# Reading a nanobody interface on glycine cleavage system H protein

The nanobody covers a patch of strands, loops and neighbouring helical residues on the plant glycine cleavage system H protein, where acidic side chains lie among aromatic and small nonpolar ones. All structures and binding effects here are computed, so experiments might show otherwise.

Target: MALRLFASRAASRLGISLLPRSYATVVGDLKYTDSHEWVKVEGNSATIGITDHAQEHLGDVVYVELPEEGAAVSQGTAFGAVESVKASSDVNSPISGTVTEVNNEVGDSPGLVNSSPYEKGWIIKVDLSSSDELNSLMDADKYSKFCEEEDAKH

Starting binder: QVQLVESGGGLVQPGGSLRLSCAASGFTLSTFSSYWVRQAPGKGPEWLSHMDRRTGNKKYTDSVKGRFTISRDNAKNTLYLQMNSLKPDDTAVYYCVAYVFEGGLRRYWGQGTQVTVSS

A model of the two together, with the target as the first chain:
């Protein structure tokens, strides 16, 4: 995880990296979807999970439906699902490619999606078929505003 | 085509037992995840029990733990829910749900089977 500061008045005054908070977090080096998935790209490999905002609204996760390694995923198409006792959410791929890894640890311990959504709670890794698809995704600032607007409707 | 057909519901007295069946066709049940959900009148769906396709581990929501048992017969391509010590609060339509990959993840629901627990 990169610890680079966002350009903001508060961050410049503190002189330190992003601090943990009690409300939903947004990580600056990721891209985001409007269905609450994040993606981190390292070379041609993309790691995908659900956001802190998504896991908070779902509640305690009891099950994660994982795809098989080698499966094709397409931007905007569900490849997996996250289930809580009260809700179920499809996990839509932010990008297109081929699944190279699935996180068996979240299969065994679904609560990692709640406790570590950006670290241990990743769901799949994908070998990208097109980097141009990243241009349609939200950065951290846009995603934060999207979440504020979505929450205001409730 | 993918189909899930539930059966085994009915009217039962409190303390009684029922065994629900979910016959799957159009896919192999053991290759994909399936689970039981119920919906009581005027309420949203409630996840009940899942069998992990990877490990075979069984999980249950607290309200049915110790009373309900999920199982699968791979030869018959059928998922079961054994329900013991039934209570009036268990009155609901019970659904079998499966995840199937068809160009993406698809969620299929059966038609449901009514369970009514009343004296």
């Amino acid at each position: 995880m990169a610890l680079r500061l966002f350009a903001s008045r508060a961050a410049s005054r503190l002189g330190i990296s992003l601090l943990p908070r009690s409300y939903a977090t947004v990580v600056g080096d990721l891209k985001y979807t409007d269905s609450h998935e994040w993606v981190k790209v390292e070379g041609n490999s993309a790691t995908i999970g659900i956001t802190d905002h998504a896991q908070e609204h779902l509640g305690d996760v009891v099950y994660v439906e994982l795809p098989e390694e080698g499966a094709a995923v397409s931007q905007g198409t569900a490849f997996g699902a996250v289930e809580s006792v009260k809700a179920s959410s499809d996990v839509n791929s932010p990008i297109s490619g081929t699944v190279t890894e699935v996180n068996n640890e979240v299969g065994d311990s679904p609560g990692l999606v709640n406790s570590s959504p950006y670290e241990k709670g990743w769901i799949i890794k994908v070998d990208l078929s097109s980097s141009d698809e990243l241009n349609s995704l939200m950065d951290a600032d846009k995603y934060s505003k999207f979440c504020e607007e979505e929450d205001a409707k409730h | 085509q993918v189909q899930l057909v539930e059966s085994g519901g009915g009217l039962v007295q409190p303390g009684g037992s029922l065994r629900l069946s979910c016959a799957a066709s159009g896919f192999t049940l053991s290759t994909f995840s399936s689970y039981w959900v119920r919906q009581a009148p005027g309420k949203g769906p409630e996840w009940l029990s899942h069998m992990d396709r990877r490990t075979g581990n069984k999980k249950y929501t607290d309200s049915v733990k110790g009373r309900f048992t999920i199982s699968r017969d791979n030869a018959k391509n059928t998922l079961y829910l054994q329900m013991n010590s039934l209570k009036p609060d268990d009155t609901a339509v019970y659904y079998c749900v499966a995840y199937v990959f068809e160009g993406g993840l698809r969620r299929y629901w059966g038609q449901g089977t009514q369970v009514t627990v009343s004296s």

Numbering is sequential along each chain, not an antibody scheme. Each variant mutates the parent, the best binder so far, and its mutations are kept only if it does better.

## 1. R53N + R54M

In CDR2, R53 salt-bridges target E65 and hydrogen-bonds to the target L66 backbone, while R54 hydrogen-bonds to target N104. Does binding survive R53N + R54M intact?

Prediction: No, it weakens sharply, and no reliable pose emerges. Removing positive charge near E65 is a plausible cause, though neither mutation is tested alone.

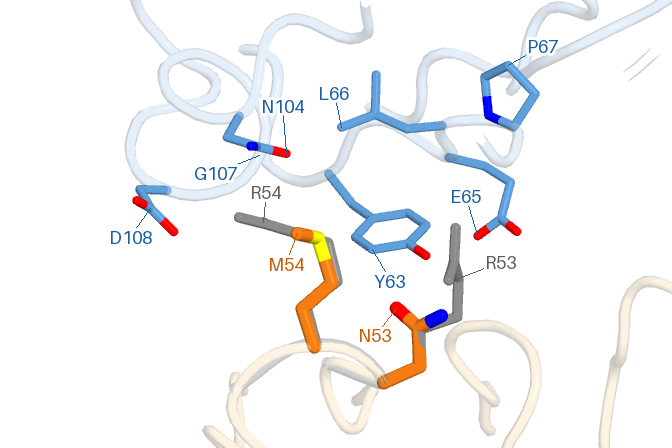
R53N + R54M on the parent's pose near target E65, L66 and N104, with old side chains gray, new ones orange and target residues blue. In every panel, a dashed line is a polar contact in that particular model; some don't hold up in repeat predictions, and the text doesn't count them.

## 2. R53K + F101Y

R53 holds target E65 and L66, and F101 in CDR3 rests against target P67 and F79. How does R53K + F101Y alter recognition of the target?

Prediction: Recognition improves, and this variant becomes the parent. K53 keeps arginine's interactions. Y101 lies against target E65 and P67, hydrogen-bonding to E65 and the L66 and F79 backbones. Binder W47 gains packing with target E83, and binder Y99 with target Y63. The added hydrogen bonds may help, but either mutation could be responsible.

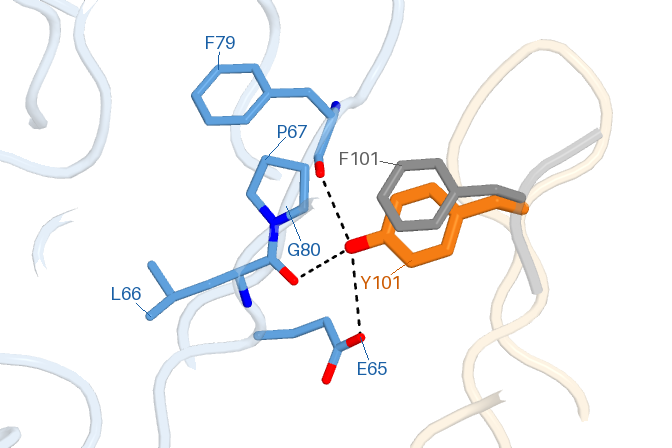
F101Y beside target E65, L66, P67 and F79.

## 3. Y101F + G104R

Y101 hydrogen-bonds to target E65 and nearby backbone, while G104 grazes target T77 and A78. Is Y101F + G104R tolerated without loss of affinity?

Prediction: No, much affinity is lost, and the binder's placement is uncertain. The starting design accommodates F101, so suspicion falls on arginine, which may crowd the loop or disfavor a shape that glycine allows.

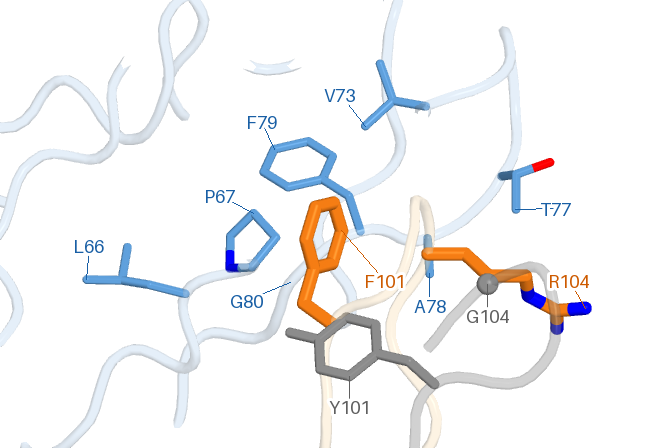
Y101F + G104R on the parent's pose, near target P67, T77, A78 and F79.

## 4. Y101Q + L105I

Y101 leans on target E65 and P67. L105 nestles against target E65 and A78 through A81, sharing a backbone hydrogen bond with A78. Would the binder hold on more firmly with Y101Q + L105I?

Prediction: No, far less firmly, with no dependable pose. Losing the ring, or branching closer to the backbone at 105, may spoil the fit of CDR3.

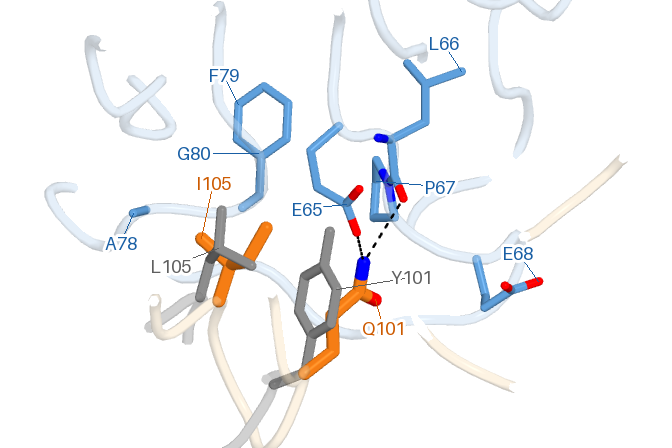
Y101Q + L105I beside target E65, P67, A78 and F79.

## 5. K53R + G103D

K53 binds target E65 and L66, while G103 only brushes target T77. What is the expected affinity change for K53R + G103D?

Prediction: A large decrease, leaving the contacts unresolved. R53 makes lysine's interactions in the starting design, so G103D is the likelier problem, perhaps restricting the loop or repelling this acidic surface.

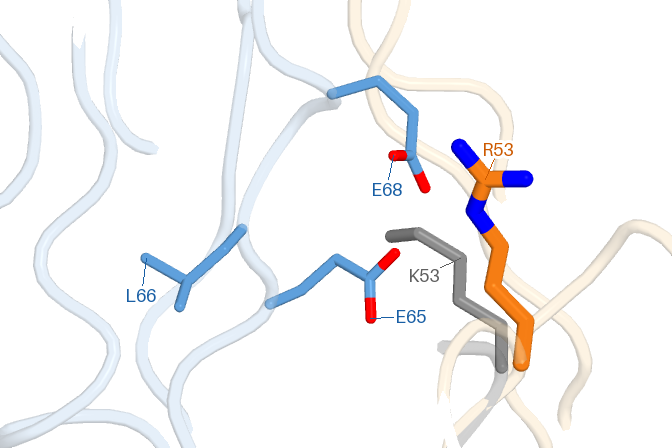
K53R on the parent's pose, near target E65, L66 and E68.

## 6. R54Y + Y99D

R54 skims target E68 and N104. Y99 in CDR3 lies across target Y63, E65, A81 and E83, hydrogen-bonding to E83. Does binding survive R54Y + Y99D intact?

Prediction: No, it weakens greatly, and the binder finds no clear position. Aspartate would replace broad ring packing with a negative charge between glutamates, a likely penalty, although R54Y may contribute.

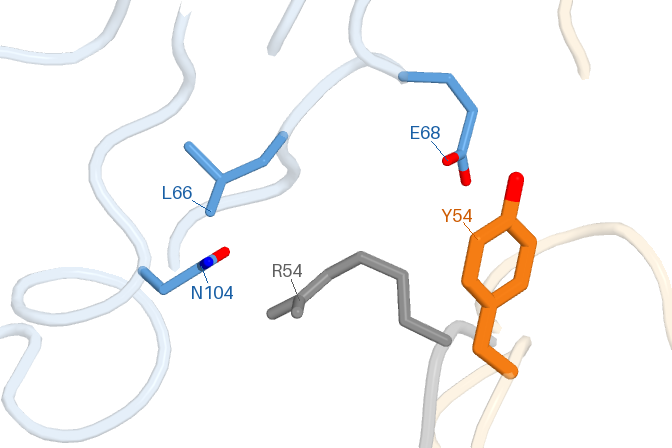
R54Y on the parent's pose, near target L66, E68 and N104.

## 7. Y99N + Y101K

Both tyrosines touch target E65, with Y99 also reaching target E83 and Y101 target P67. How does Y99N + Y101K alter recognition?

Prediction: Recognition worsens markedly, with no trustworthy arrangement. These replacements can form hydrogen bonds but probably cannot reproduce the packing of flat rings.

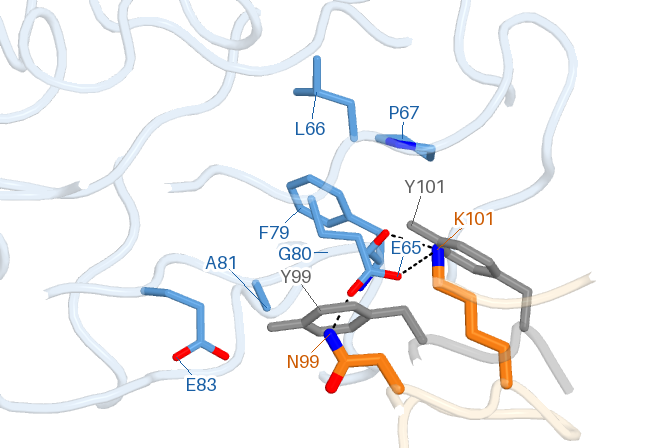
Y99N + Y101K beside target E65, P67, A81 and E83.

## 8. Y35E + G103Q

Y35 in CDR1 presses against target E83 and hydrogen-bonds to it, while G103 lightly touches target T77. Is Y35E + G103Q tolerated without loss of affinity?

Prediction: No, affinity falls steeply and the pose is uncertain. Glutamate facing E83 suggests charge repulsion, and losing the flexible glycine may add to the cost.

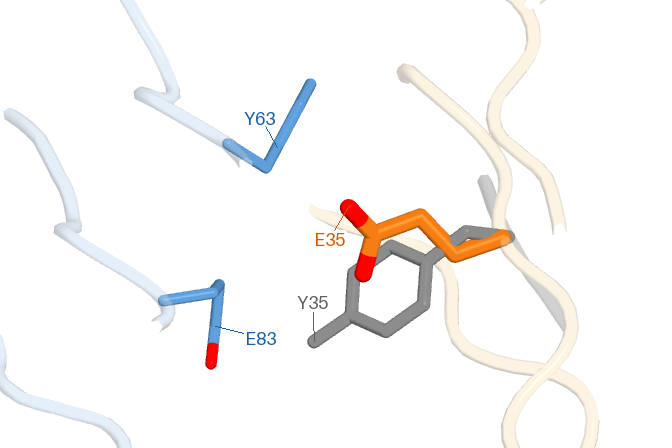
Y35E on the parent's pose, near target Y63 and E83.

## 9. L105M + R107I

L105 covers target A78 through A81. R107 in CDR3 salt-bridges target E83 and D90 and hydrogen-bonds to target S88. Would L105M + R107I give a firmer hold?

Prediction: No, a much weaker one, without a settled pose. Isoleucine cannot pair with the acids, and methionine may fit less snugly than leucine.

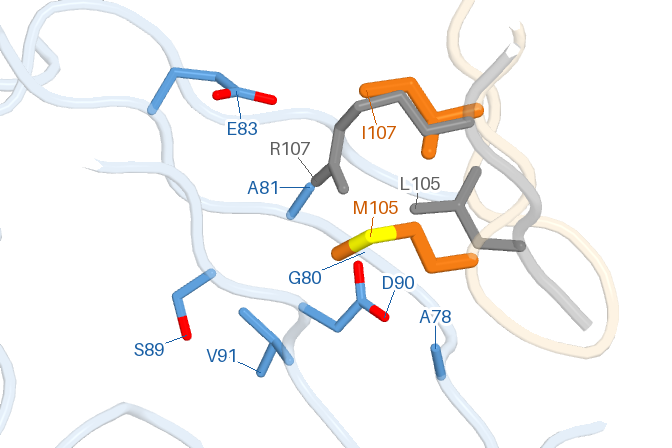
L105M + R107I on the parent's pose, near target A78, G80, E83 and D90.

## 10. L105F + R107Y

L105 sits close to target G80, and R107 pairs with target E83 and D90. What affinity change is expected for L105F + R107Y?

Prediction: A large decrease, with no reliable contacts to inspect. Phenylalanine may be too bulky, and tyrosine lacks the charge for salt bridges.

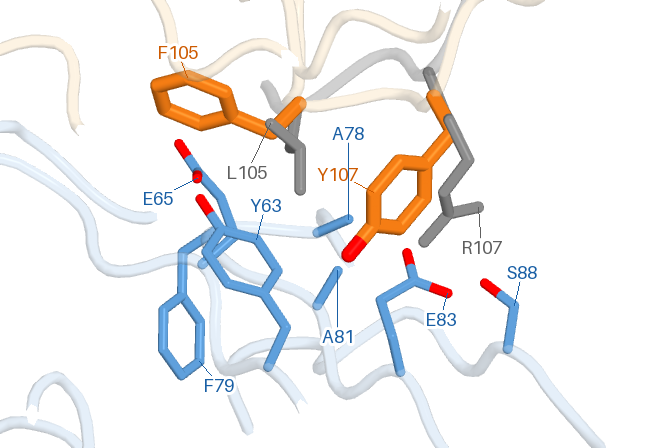
L105F + R107Y on the parent's pose, near target A78, F79, E83 and S88.

## 11. Y99W + Y101M

Y99 hydrogen-bonds to target E83, and Y101 to target E65. Does binding survive Y99W + Y101M intact?

Prediction: No, it weakens severely, and the binding geometry is unclear. Tryptophan is aromatic but larger and lacks the hydroxyl, while methionine removes a ring. Either could disturb the fit.

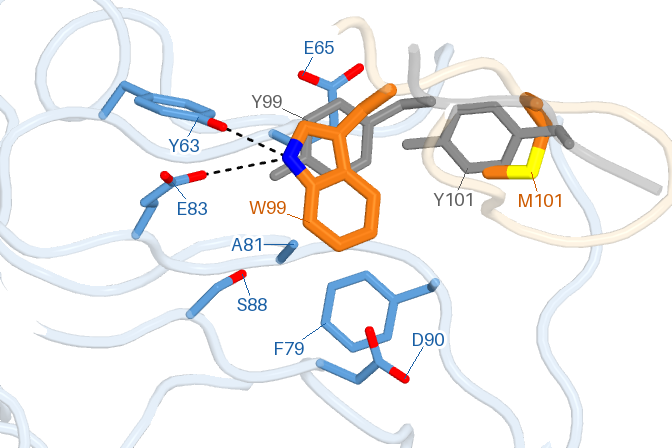
Y99W + Y101M beside target Y63, E65, F79 and E83.

## 12. R54Y + L105F

R54 makes glancing contact with target E68 and N104, whereas L105 fits closely against target A78 through A81. How does R54Y + L105F alter recognition?

Prediction: Recognition worsens greatly, with no convincing placement. Crowding at 105 is plausible, but both mutations appear in earlier weakened variants, so their effects cannot be separated.

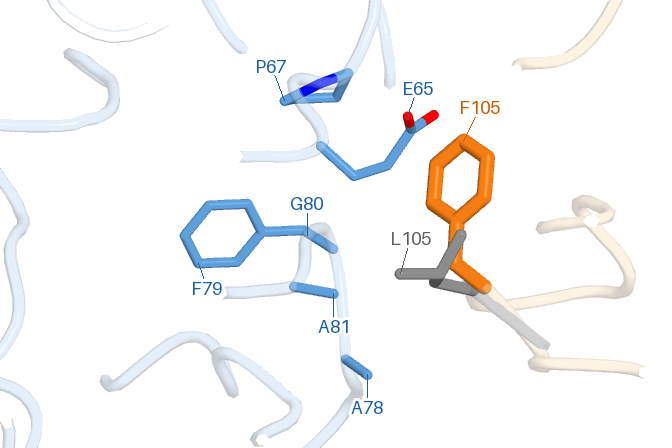
L105F on the parent's pose, near target E65 and A78 through A81.

## 13. Y35E + K59G

Y35 hydrogen-bonds to target E83, and K59 in CDR2 to the backbone of target D108. Is Y35E + K59G tolerated without loss of affinity?

Prediction: No, the loss is large and the pose unresolved. Y35E now fares badly with a different partner, supporting repulsion from E83 without clearing K59G.

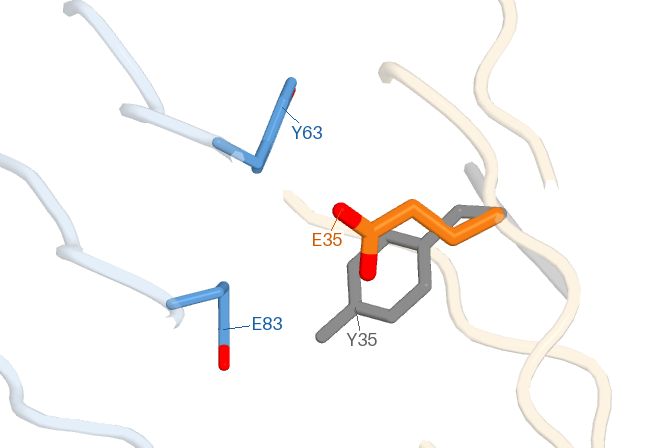
Y35E on the parent's pose, beside target Y63 and E83.

## 14. Y99V + R107N

Y99 and R107 both engage target E83, and R107 also reaches target S88 and D90. Would the binder grip more firmly with Y99V + R107N?

Prediction: No, far less firmly, and it cannot be placed with confidence. These shorter, neutral side chains probably leave the acids without good partners.

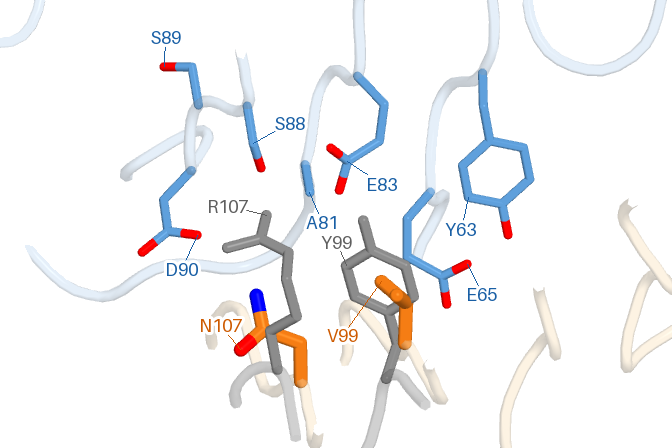
Y99V + R107N on the parent's pose, near target Y63, E83, S88 and D90.

## 15. H50G + Y101F

H50 in CDR2 rests against target Y63, and Y101 hydrogen-bonds to target E65, L66 and F79. What is the expected affinity change for H50G + Y101F?

Prediction: An increase, and both mutations are kept. G50 has no persistent target contact, F101 simply lies against target F79, and L105 loses target A81, so these contacts do not explain the gain. However, framework W47 gains a backbone hydrogen bond with target V85, and binder D52 hydrogen-bonds to target Y63, despite approaching the like-charged target E65. Removing histidine may let the surfaces settle differently, though neither mutation is isolated.

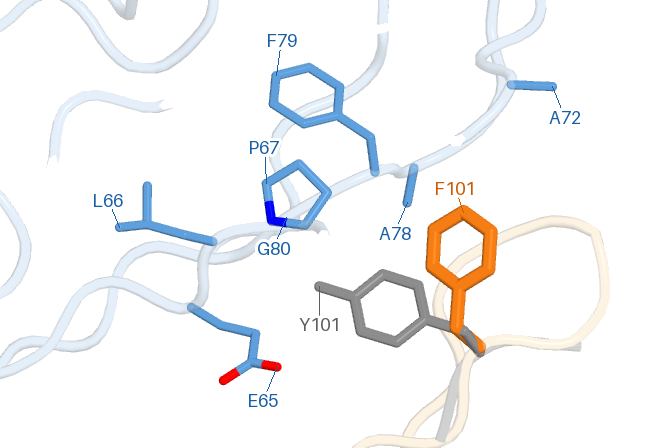
Y101F beside target E65, L66, P67 and F79.

## The resulting design

The best design carries H50G + R53K, with position 101 back to phenylalanine. It is predicted to bind far better than the start, with moderate confidence in the modelled interface.

Final binder: QVQLVESGGGLVQPGGSLRLSCAASGFTLSTFSSYWVRQAPGKGPEWLSGMDKRTGNKKYTDSVKGRFTISRDNAKNTLYLQMNSLKPDDTAVYYCVAYVFEGGLRRYWGQGTQVTVSS

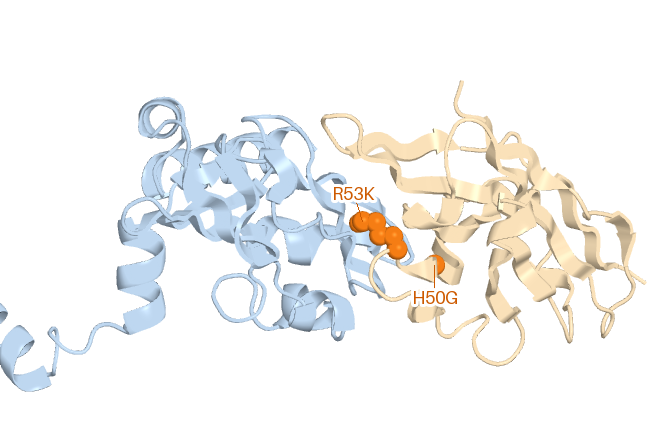
The final complex, with the target pale blue, the binder pale orange and the changes from the start as orange spheres.

## What this target wants

The predictions favor positive charges and hydrogen-bond donors facing the target's acids. Binder K53 and S33 meet target E65, binder Y35 and Y99 meet target E83, and binder R107 spans target E83 and D90. They also favor close packing, with leucine at 105 along target A78 through G80, phenylalanine or tyrosine at 101, and W47 against target V62 and Y63. Binder position 50 can do without a side chain.

The predictions argue against acids at binder positions 35 and 99, losing the charge at 53 or 107, reshaping Y99 or L105, and replacing the glycines at 103 and 104. Because the mutations come in pairs, each of these preferences remains an inference.